User: What is this target, and where does the binder sit on it? Here are the starting sequences.
Target: MAESVCVVVHFLDGSLLKGTTRDFRPNCSSFHLIPADGTSPVEVLCRHLKAIFFVKDLAGKRQRRDIRGFLAAPGKTEQGLKISVLFKDGEFLCGHSLTYAADREGFFMFPADPGSNNIRIYVNKSAAVEIKAGPGADVLARQMLRKRTA
Starting binder: SEEEKEEKKKRMIKAGLKLLFKINRKVANGKTTLSKEDIKLLKELMKYLKKMGEKGEARAEDVYEGLEIAIEKMKKLRKKQ

Folding the sequences together gives this model.
């Protein structure tokens, strides 16, 4: 039985739930969330997921935005494979993954930003319009930054 | 001590990462075997990392899962040879 962890669950339909869970596993069909608002536990179907954000604080960091893009990192082998994800809803994430694999429905990634409120993120591949790994992850990140300034 | 436990955890995670990337390089080069020394190390590391992941150490859990995926890839490559 795993310890309870704070999560923000994002669904494909754009809704979200905040709370804690202790039974999420990759490749599960479902898991349970205890909502932060004190309502009864909810069964979450994994096929409905966009992503699960495992967070330090459910309230977030009120005066900080995560850095978008990759920082120069010493010892890149300690961070894993660079991953950039563009979701169908327009959200963009960048980070590293040790568990990204072609034959899996989802994977965990760690934010590129070391000051992120996110400890790690489970990504459902079907929620993404584009996922790039390795050098392609840097290319996609730069493309997303350019869209803001042109 | 807690400091000694934390330092051991960091060393074991780092060793797991090194072995993970070694296995991935071997697979990328078409290699399907590990030395007996690496197999022994792999077994010890995976046991430790699994236990730490069960205690809520997210980094250890991810390295453990990464190692499982890498081993699976190596086994699949061997079946094709």
């Amino acid at each position: 039985m795993a310890e309870s962890v704070c999560v923000v669950v994002h669904f494909l339909d754009g809704s979200l739930l905040k709370g804690t869970t202790r039974d999420f596993r990759p490749n599960c069909s479902s898991f349970h969330l205890i909502p932060a608002d004190g309502t009864s536990p909810v069964e979450v179907l994994c096929r409905h997921l966009k992503a699960i954000f495992f967070v330090k604080d459910l309230a977030g960091k009120r005066q900080r935005r995560d850095i978008r893009g990759f920082l120069a990192a010493p010892g890149k082998t300690e961070q894993g494979l660079k991953i950039s994800v563009l979701f169908k809803d327009g959200e963009f994430l960048c980070g590293h993954s040790l568990t990204y694999a072609a034959d899996r429905e989802g994977f965990f990634m760690f934010p590129a930003d070391p000051g992120s409120n996110n400890i790690r993120i489970y990504v459902n591949k079907s929620a993404a319009v584009e996922i790039k790994a390795g050098p392609g992850a840097d290319v996609l990140a730069r493309q997303m930054l350019r869209k803001r300034t042109a | 001590s807690e400091e000694e436990k934390e330092e051991k955890k960091k060393r074991m995670i780092k060793a797991g990462l090194k072995l993970l990337f070694k296995i991935n390089r071997k697979v990328a080069n078409g290699k399907t075997t590990l030395s007996k020394e690496d197999i022994k190390l792999l077994k010890e590391l995976m046991k430790y990392l699994k236990k730490m992941g069960e205690k809520g150490e997210a980094r250890a859990e991810d390295v453990y899962e990464g190692l499982e995926i890498a081993i699976e890839k190596m086994k699949k490559l061997r079946k094709k040879q």

Advisor: The target is a bacterial carboxypeptidase regulatory-like domain-containing protein, and the binder is an 81-residue helical minibinder. The target's site combines strand residues Phe108, Phe110, Ile119 and Arg120, a short helical stretch at Thr77 to Gln79, and loops that include Pro26 and Leu98 to Arg104. It is therefore part greasy and part charged, with Arg104 and Arg120 positive, and Glu78 and Asp103 negative. The binder's helices 1 and 3 face it: Leu17, Leu20 and Phe21 cover Leu98 and its neighbours, while helix 3 brings acids to the two arginines. Nothing here is measured: the structures are models, and every verdict on binding is computed from how a structure prediction model rates the interface.

User: Quick question: does I69S, on helix 3, make the binder bind the target better?

Advisor: No, it is predicted to bind worse. In the working design, Ile69 rests against the target's Thr99 and Arg104. Ser69 has no reliably placed contact in the model. A likely reason is that serine is too small and polar to replace the greasy surface of isoleucine. The working design keeps Ile69.

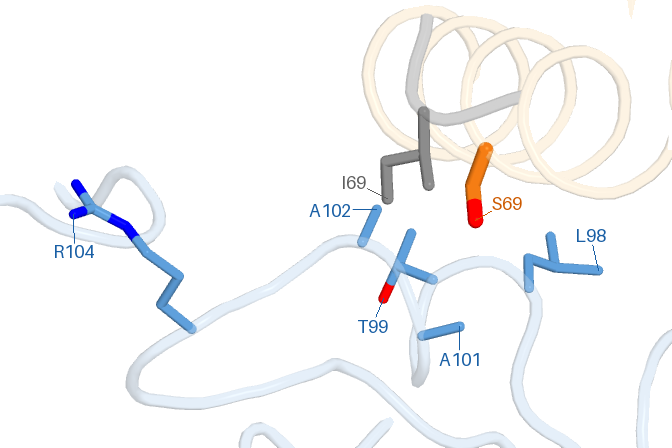
Close-up of I69S, with the old side chain in gray, the new one in orange and the target's Leu98, Thr99, Ala101, Ala102 and Arg104 in blue. The close-ups each come from a single predicted structure, whose polar contacts are dashed; some don't hold up in repeat predictions, and the text doesn't count them.

User: Describe the change in predicted affinity resulting from K73Q, also on helix 3.

Advisor: Predicted affinity holds steady. Lys73 has no lasting contact with the target, and Gln73 only grazes Asp103. The model also shows the binder's Glu65 forming a salt bridge with Arg120, but that brings no predicted gain. Position 73 probably sits too far out to matter much. Lys73 stays.

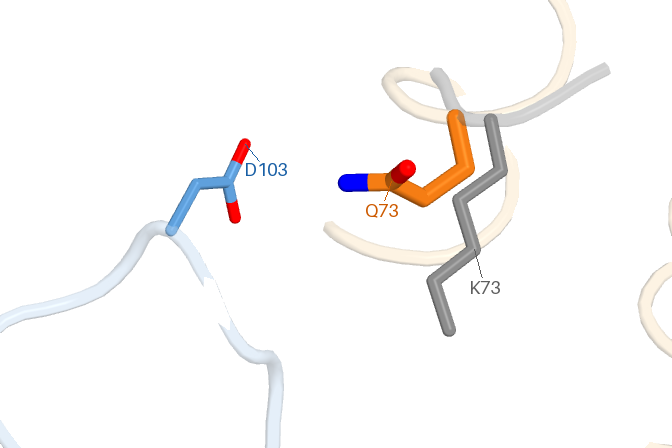
Close-up of K73Q beside the target's Asp103.

User: If you can, please tell me: with the D62T variant, does the binder become less sticky toward the target?

Advisor: Yes, less sticky, by prediction. Asp62, on helix 3, touches Phe110 and forms a salt bridge with Arg120. Thr62 has no dependable placement, so neither contact can be counted on. The loss of the negative charge facing Arg120 may contribute. The mutation is not carried forward.

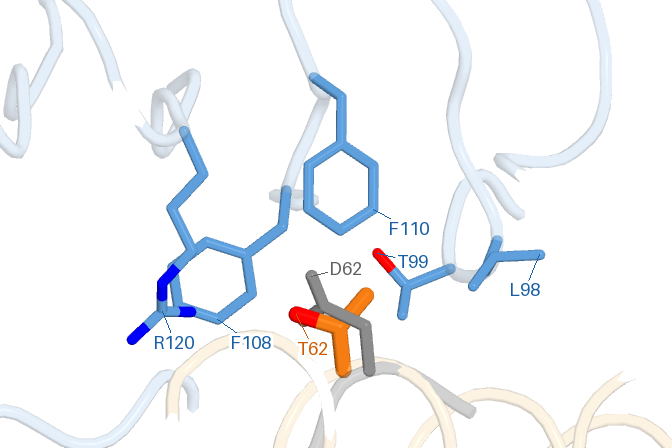
Close-up of D62T with the target's Leu98, Thr99, Phe108, Phe110 and Arg120.

User: Is D62S harmful or helpful to the complex with the target?

Advisor: Helpful, according to the prediction. Ser62 still touches Phe110 and replaces the salt bridge to Arg120 with a hydrogen bond. Nearby, the binder's Glu65 gains contact with Phe108 and a salt bridge with Arg120. Losing the charge at 62 is thus not damaging in itself; serine's smaller size may be why it fits where threonine does not. D62S joins the working design.

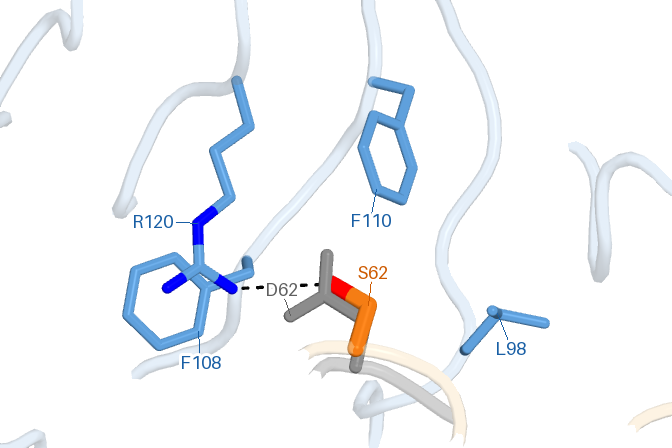
Close-up of D62S with the target's Leu98, Phe108, Phe110 and Arg120.

User: Is L17I, on helix 1, tolerated without loss of affinity?

Advisor: Yes, and predicted affinity even improves. Ile17 touches the same target residues as Leu17 did, Glu78 and Leu98. Elsewhere Ser62 gains contact with Leu98 but loses its hydrogen bond to Arg120, Phe21 loses Leu98, and Glu65 loses Phe108. These contacts don't explain the gain. The working design now carries Ile17.

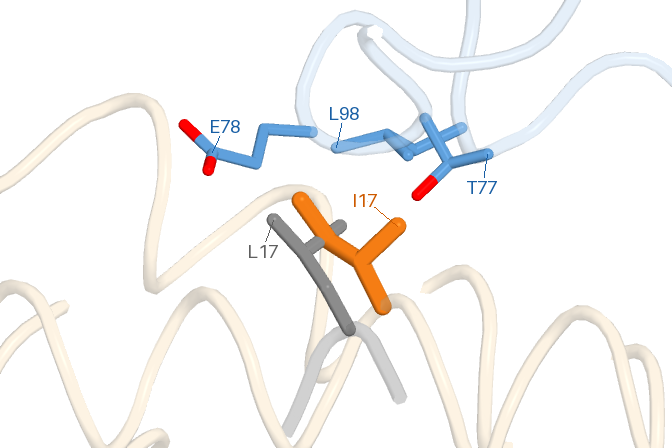
Close-up of L17I with the target's Thr77, Glu78 and Leu98.

User: If we make R59M on helix 3, do we lose affinity?

Advisor: Yes, predicted affinity falls. Arg59 lies against Phe110 in the working design. Met59 keeps that contact and adds Gln79, so the contact list alone doesn't account for the drop. Losing arginine's positive charge is one possible cause. Arg59 stays.

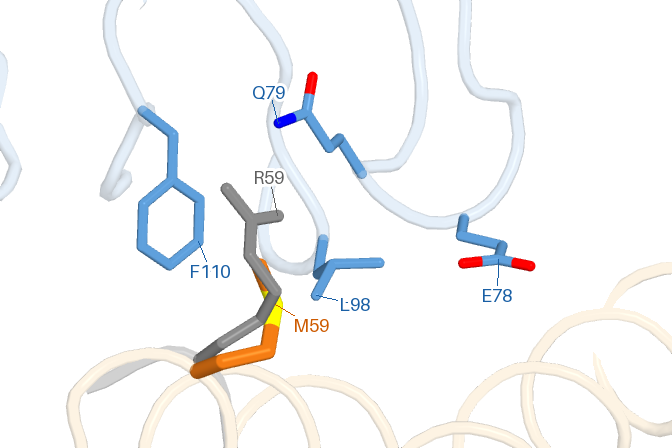
Close-up of R59M with the target's Glu78, Gln79, Leu98 and Phe110.

User: Quick question: does R59I make the binder bind the target better?

Advisor: No, it is predicted to bind worse. Like methionine, Ile59 touches both Gln79 and Phe110. Ser62 regains its hydrogen bond to Arg120, while the binder's Lys14 loses contact with Glu78. Both uncharged replacements for Arg59 lower predicted binding, which fits a role for its charge but doesn't prove one. Arg59 remains.

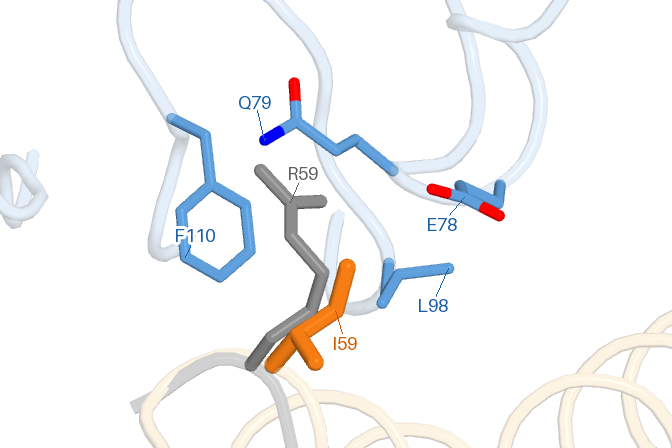
Close-up of R59I with the target's Glu78, Gln79, Leu98 and Phe110.

User: Describe the change in predicted affinity resulting from V63I/G66Q, a double mutation on helix 3.

Advisor: Predicted affinity falls sharply. Val63 lightly touches Leu98, and Gly66 lightly touches Leu98 and Thr99. Neither Ile63 nor Gln66 settles into a reliable position. Added bulk close to the target is a plausible problem, but this pair can't show which mutation does the damage. Neither is kept.

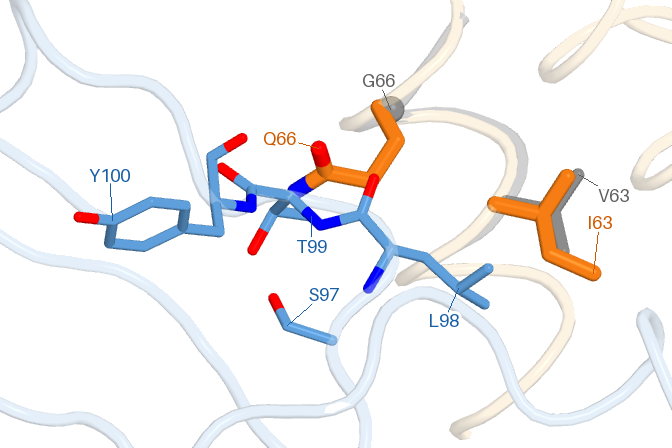
Close-up of V63I/G66Q, laid onto the earlier design's pose, with the target's Ser97, Leu98, Thr99 and Tyr100.

User: If you can, please tell me: with the I69L variant, does the binder become less sticky toward the target?

Advisor: Yes, less sticky, by prediction. Leu69 still touches Thr99 but no longer reaches Arg104, which Ile69 contacts. Leucine is just as greasy and about the same size, so the different shape of its side chain may be what costs the contact. The working design keeps Ile69.

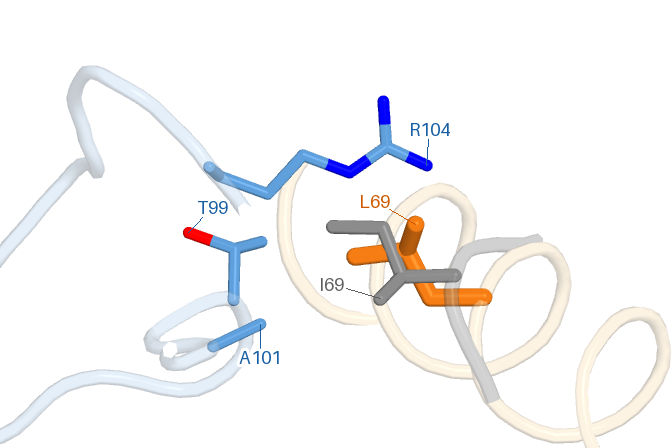
Close-up of I69L with the target's Thr99, Ala101 and Arg104.

User: Is G66R harmful or helpful to the complex with the target?

Advisor: Harmful, and strongly so by prediction. Gly66 sits close to Leu98 and Thr99 with no side chain of its own. Arg66 finds no trustworthy place there, probably because so large a side chain doesn't fit. This single mutation shows that position 66 is sensitive by itself, though it leaves V63I unjudged. Gly66 stays.

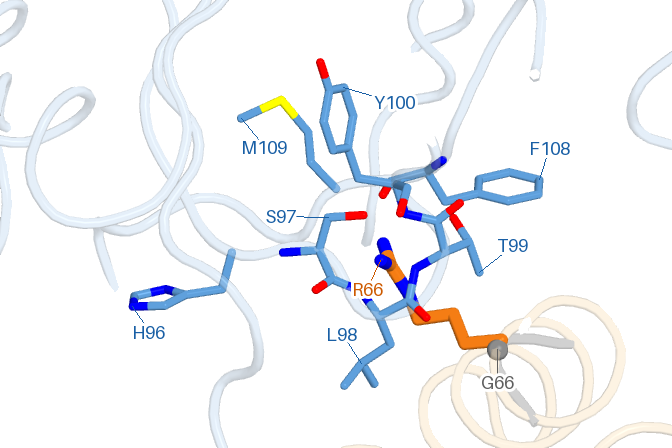
Close-up of G66R, laid onto the earlier design's pose, with the target's His96, Ser97, Leu98, Thr99, Tyr100, Phe108 and Met109.

User: Is I17S/E61M, one mutation on helix 1 and one on helix 3, tolerated without loss of affinity?

Advisor: No, much of the predicted affinity is lost. Ile17 covers Glu78 and Leu98, and Glu61 forms a salt bridge with Arg120. In the variant, neither Ser17 nor Met61 has a contact the model is sure of. The pair removes a greasy side chain and a negative charge together, so the blame can't be divided. Both original residues stay.

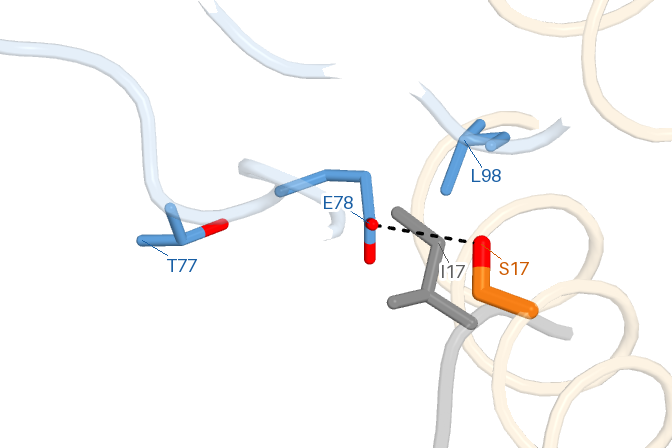
Close-up of the I17S part of the variant with the target's Thr77, Glu78 and Leu98.

User: If we make I17Q, do we lose affinity?

Advisor: Yes, predicted affinity falls a long way. Gln17 has no well-defined contact in place of those Ile17 makes with Glu78 and Leu98. Glutamine is not small, so its polarity is the likelier fault beside greasy Leu98. Ile17 stays in the working design.

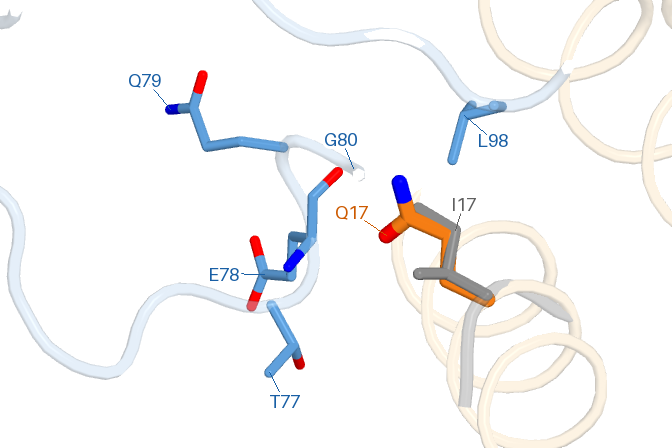
Close-up of I17Q, laid onto the earlier design's pose, with the target's Thr77, Glu78, Gln79, Gly80 and Leu98.

User: Quick question: does I69E make the binder bind the target better?

Advisor: No, it is predicted to bind far worse. An acid near Arg104 might look attractive, but Glu69 has no firm position in the model, and the contacts of Ile69 with Thr99 and Arg104 are no longer assured. The likely cost is swapping a greasy side chain for a charged one. Ile69 is retained.

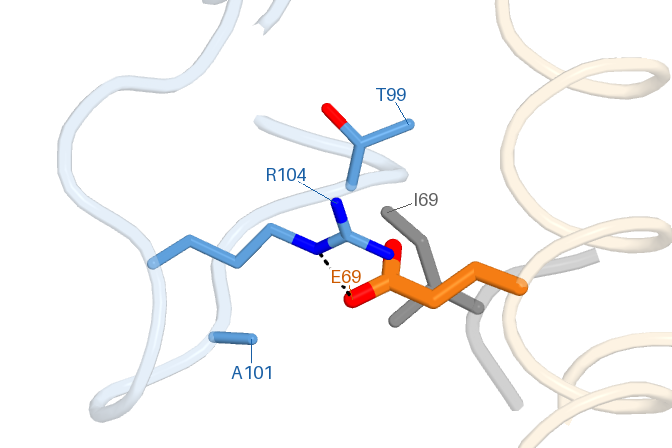
Close-up of I69E with the target's Thr99, Ala101 and Arg104.

User: Describe the change in predicted affinity resulting from I69F.

Advisor: Predicted affinity falls sharply. Phe69 touches Ala101 and Arg104 but gives up Thr99, and the binder's Glu72 loses its salt bridge with Arg104. Phenylalanine is greasy but bulkier than isoleucine, so size is a plausible culprit. The working design still has Ile69.

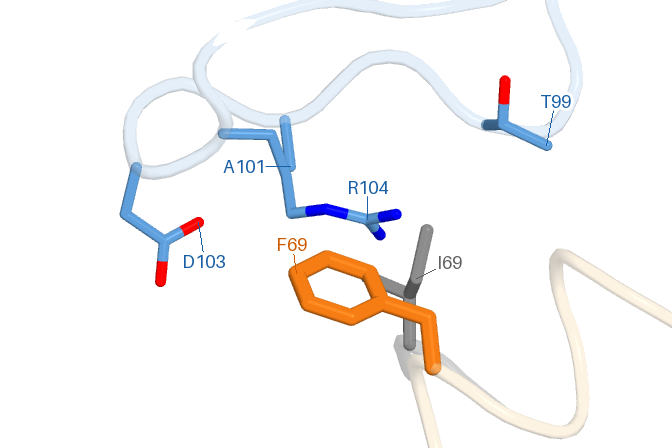
Close-up of I69F with the target's Thr99, Ala101, Asp103 and Arg104.

User: If you can, please tell me: with the E61D variant, does the binder become less sticky toward the target?

Advisor: No, it becomes stickier, by prediction. Asp61 keeps the salt bridge with Arg120 on a shorter side chain. Around it, Ala58 comes to touch Arg120, Ser62 regains its hydrogen bond to Arg120, and Glu65 reaches Pro26. The shorter acid may allow a closer fit. E61D enters the working design.

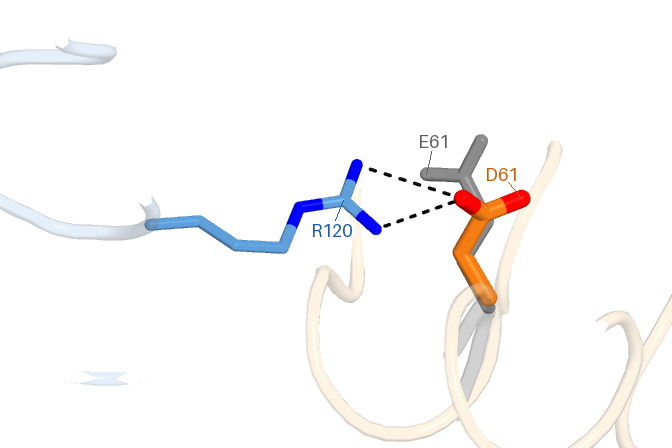
Close-up of E61D with the target's Arg120.

User: Is N24R/E65L, on helices 1 and 3, harmful or helpful to the complex with the target?

Advisor: Helpful, according to the prediction. Asn24 had no steady contact, whereas the Arg24 side chain hydrogen-bonds to the backbone of Leu98. Glu65 touched Pro26 and Thr99 and paired with Arg104; Leu65 gives those up except for Pro26, and adds Phe108. The backbones of Glu54 and Ala58 also gain hydrogen bonds, to Glu3's backbone and to Arg120. Leucine plausibly suits the greasy Pro26 and Phe108, but the gain belongs to the pair. Both mutations are carried forward.

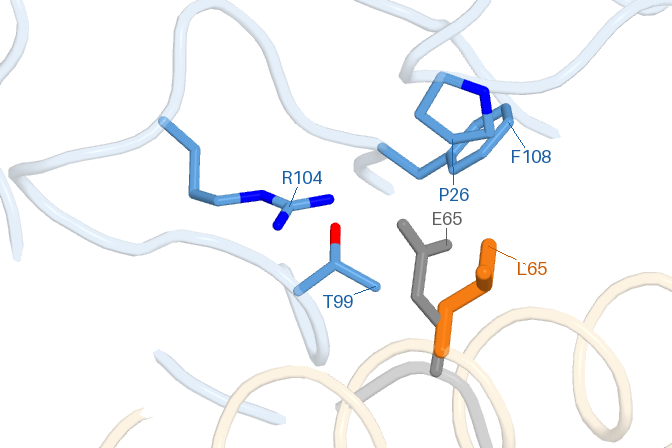
Close-up of the E65L part of the variant with the target's Pro26, Thr99, Arg104 and Phe108.

User: Is L65F tolerated without loss of affinity?

Advisor: No, predicted affinity drops heavily. Phe65 still touches Pro26 and Phe108 and adds Arg25. However, Phe21 loses Gly80, Ala58 loses its backbone hydrogen bond to Arg120, and Ile69 loses Thr99. The larger ring may disturb the surrounding fit. Leu65 stays.

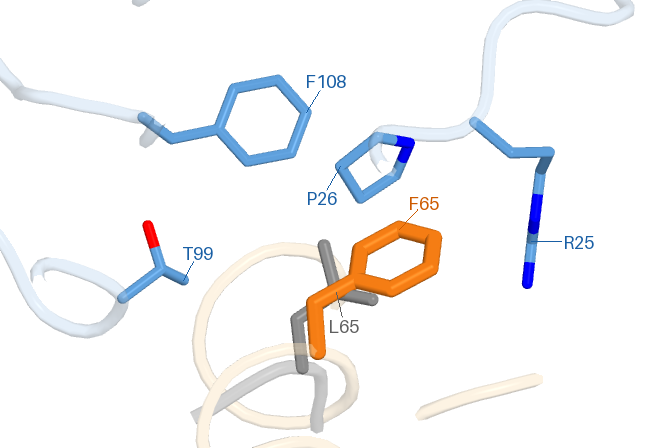
Close-up of L65F with the target's Arg25, Pro26, Thr99 and Phe108.

User: If we make E54S, on helix 2, do we lose affinity?

Advisor: No, predicted affinity is kept. The hydrogen bond between the backbones of residue 54 and the target's Glu3 survives, which may be why the side chain matters little. Lys14 loses its salt bridge with Glu78, at no predicted cost. With no gain to carry forward, Glu54 stays.

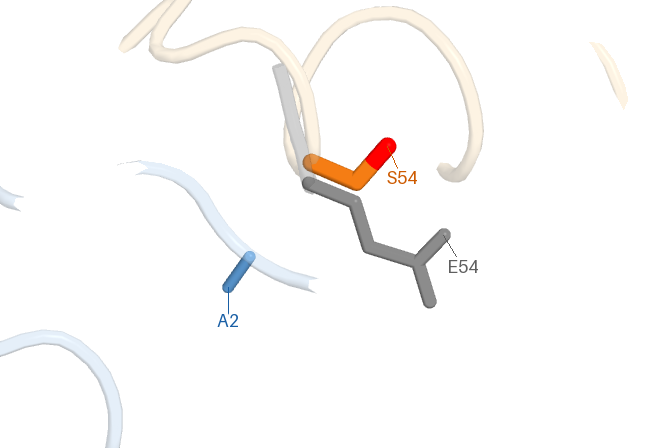
Close-up of E54S with the target's Ala2.

User: Which design is best overall, and what does it contain?

Advisor: The best is the working design with D62S, L17I, E61D and N24R/E65L together. It is predicted to bind far better than the start.
Final binder: SEEEKEEKKKRMIKAGIKLLFKIRRKVANGKTTLSKEDIKLLKELMKYLKKMGEKGEARADSVYLGLEIAIEKMKKLRKKQ

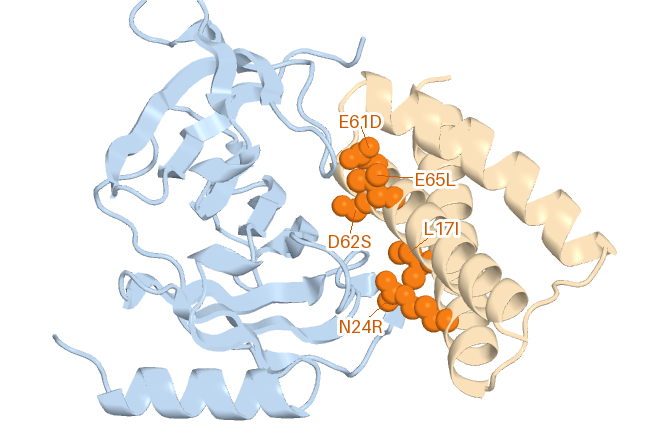
The whole final complex, with the target in pale blue, the binder in pale orange and the side chains that differ from the start as orange spheres.

User: So what does this target want from a binder?

Advisor: The predictions favor a greasy, closely fitted core with charge placed around it. At position 17, keep a greasy branched side chain against Leu98: isoleucine is favored over leucine, and glutamine is strongly disfavored. At 69, keep isoleucine by Thr99 and Arg104, since smaller, larger, charged and even leucine replacements all score worse. Leave 66 as glycine, because a large side chain there is costly.

For Arg120, the predictions favor a short acid at 61 and serine, not threonine, at 62. Keep arginine at 59, where methionine and isoleucine both lose ground. Leucine at 65, near Pro26 and Phe108, and arginine at 24, reaching Leu98's backbone, look good as a pair, though their separate shares are unknown; phenylalanine at 65 is best avoided. Positions 73 and 54 tolerate the changes tried, so they offer more freedom.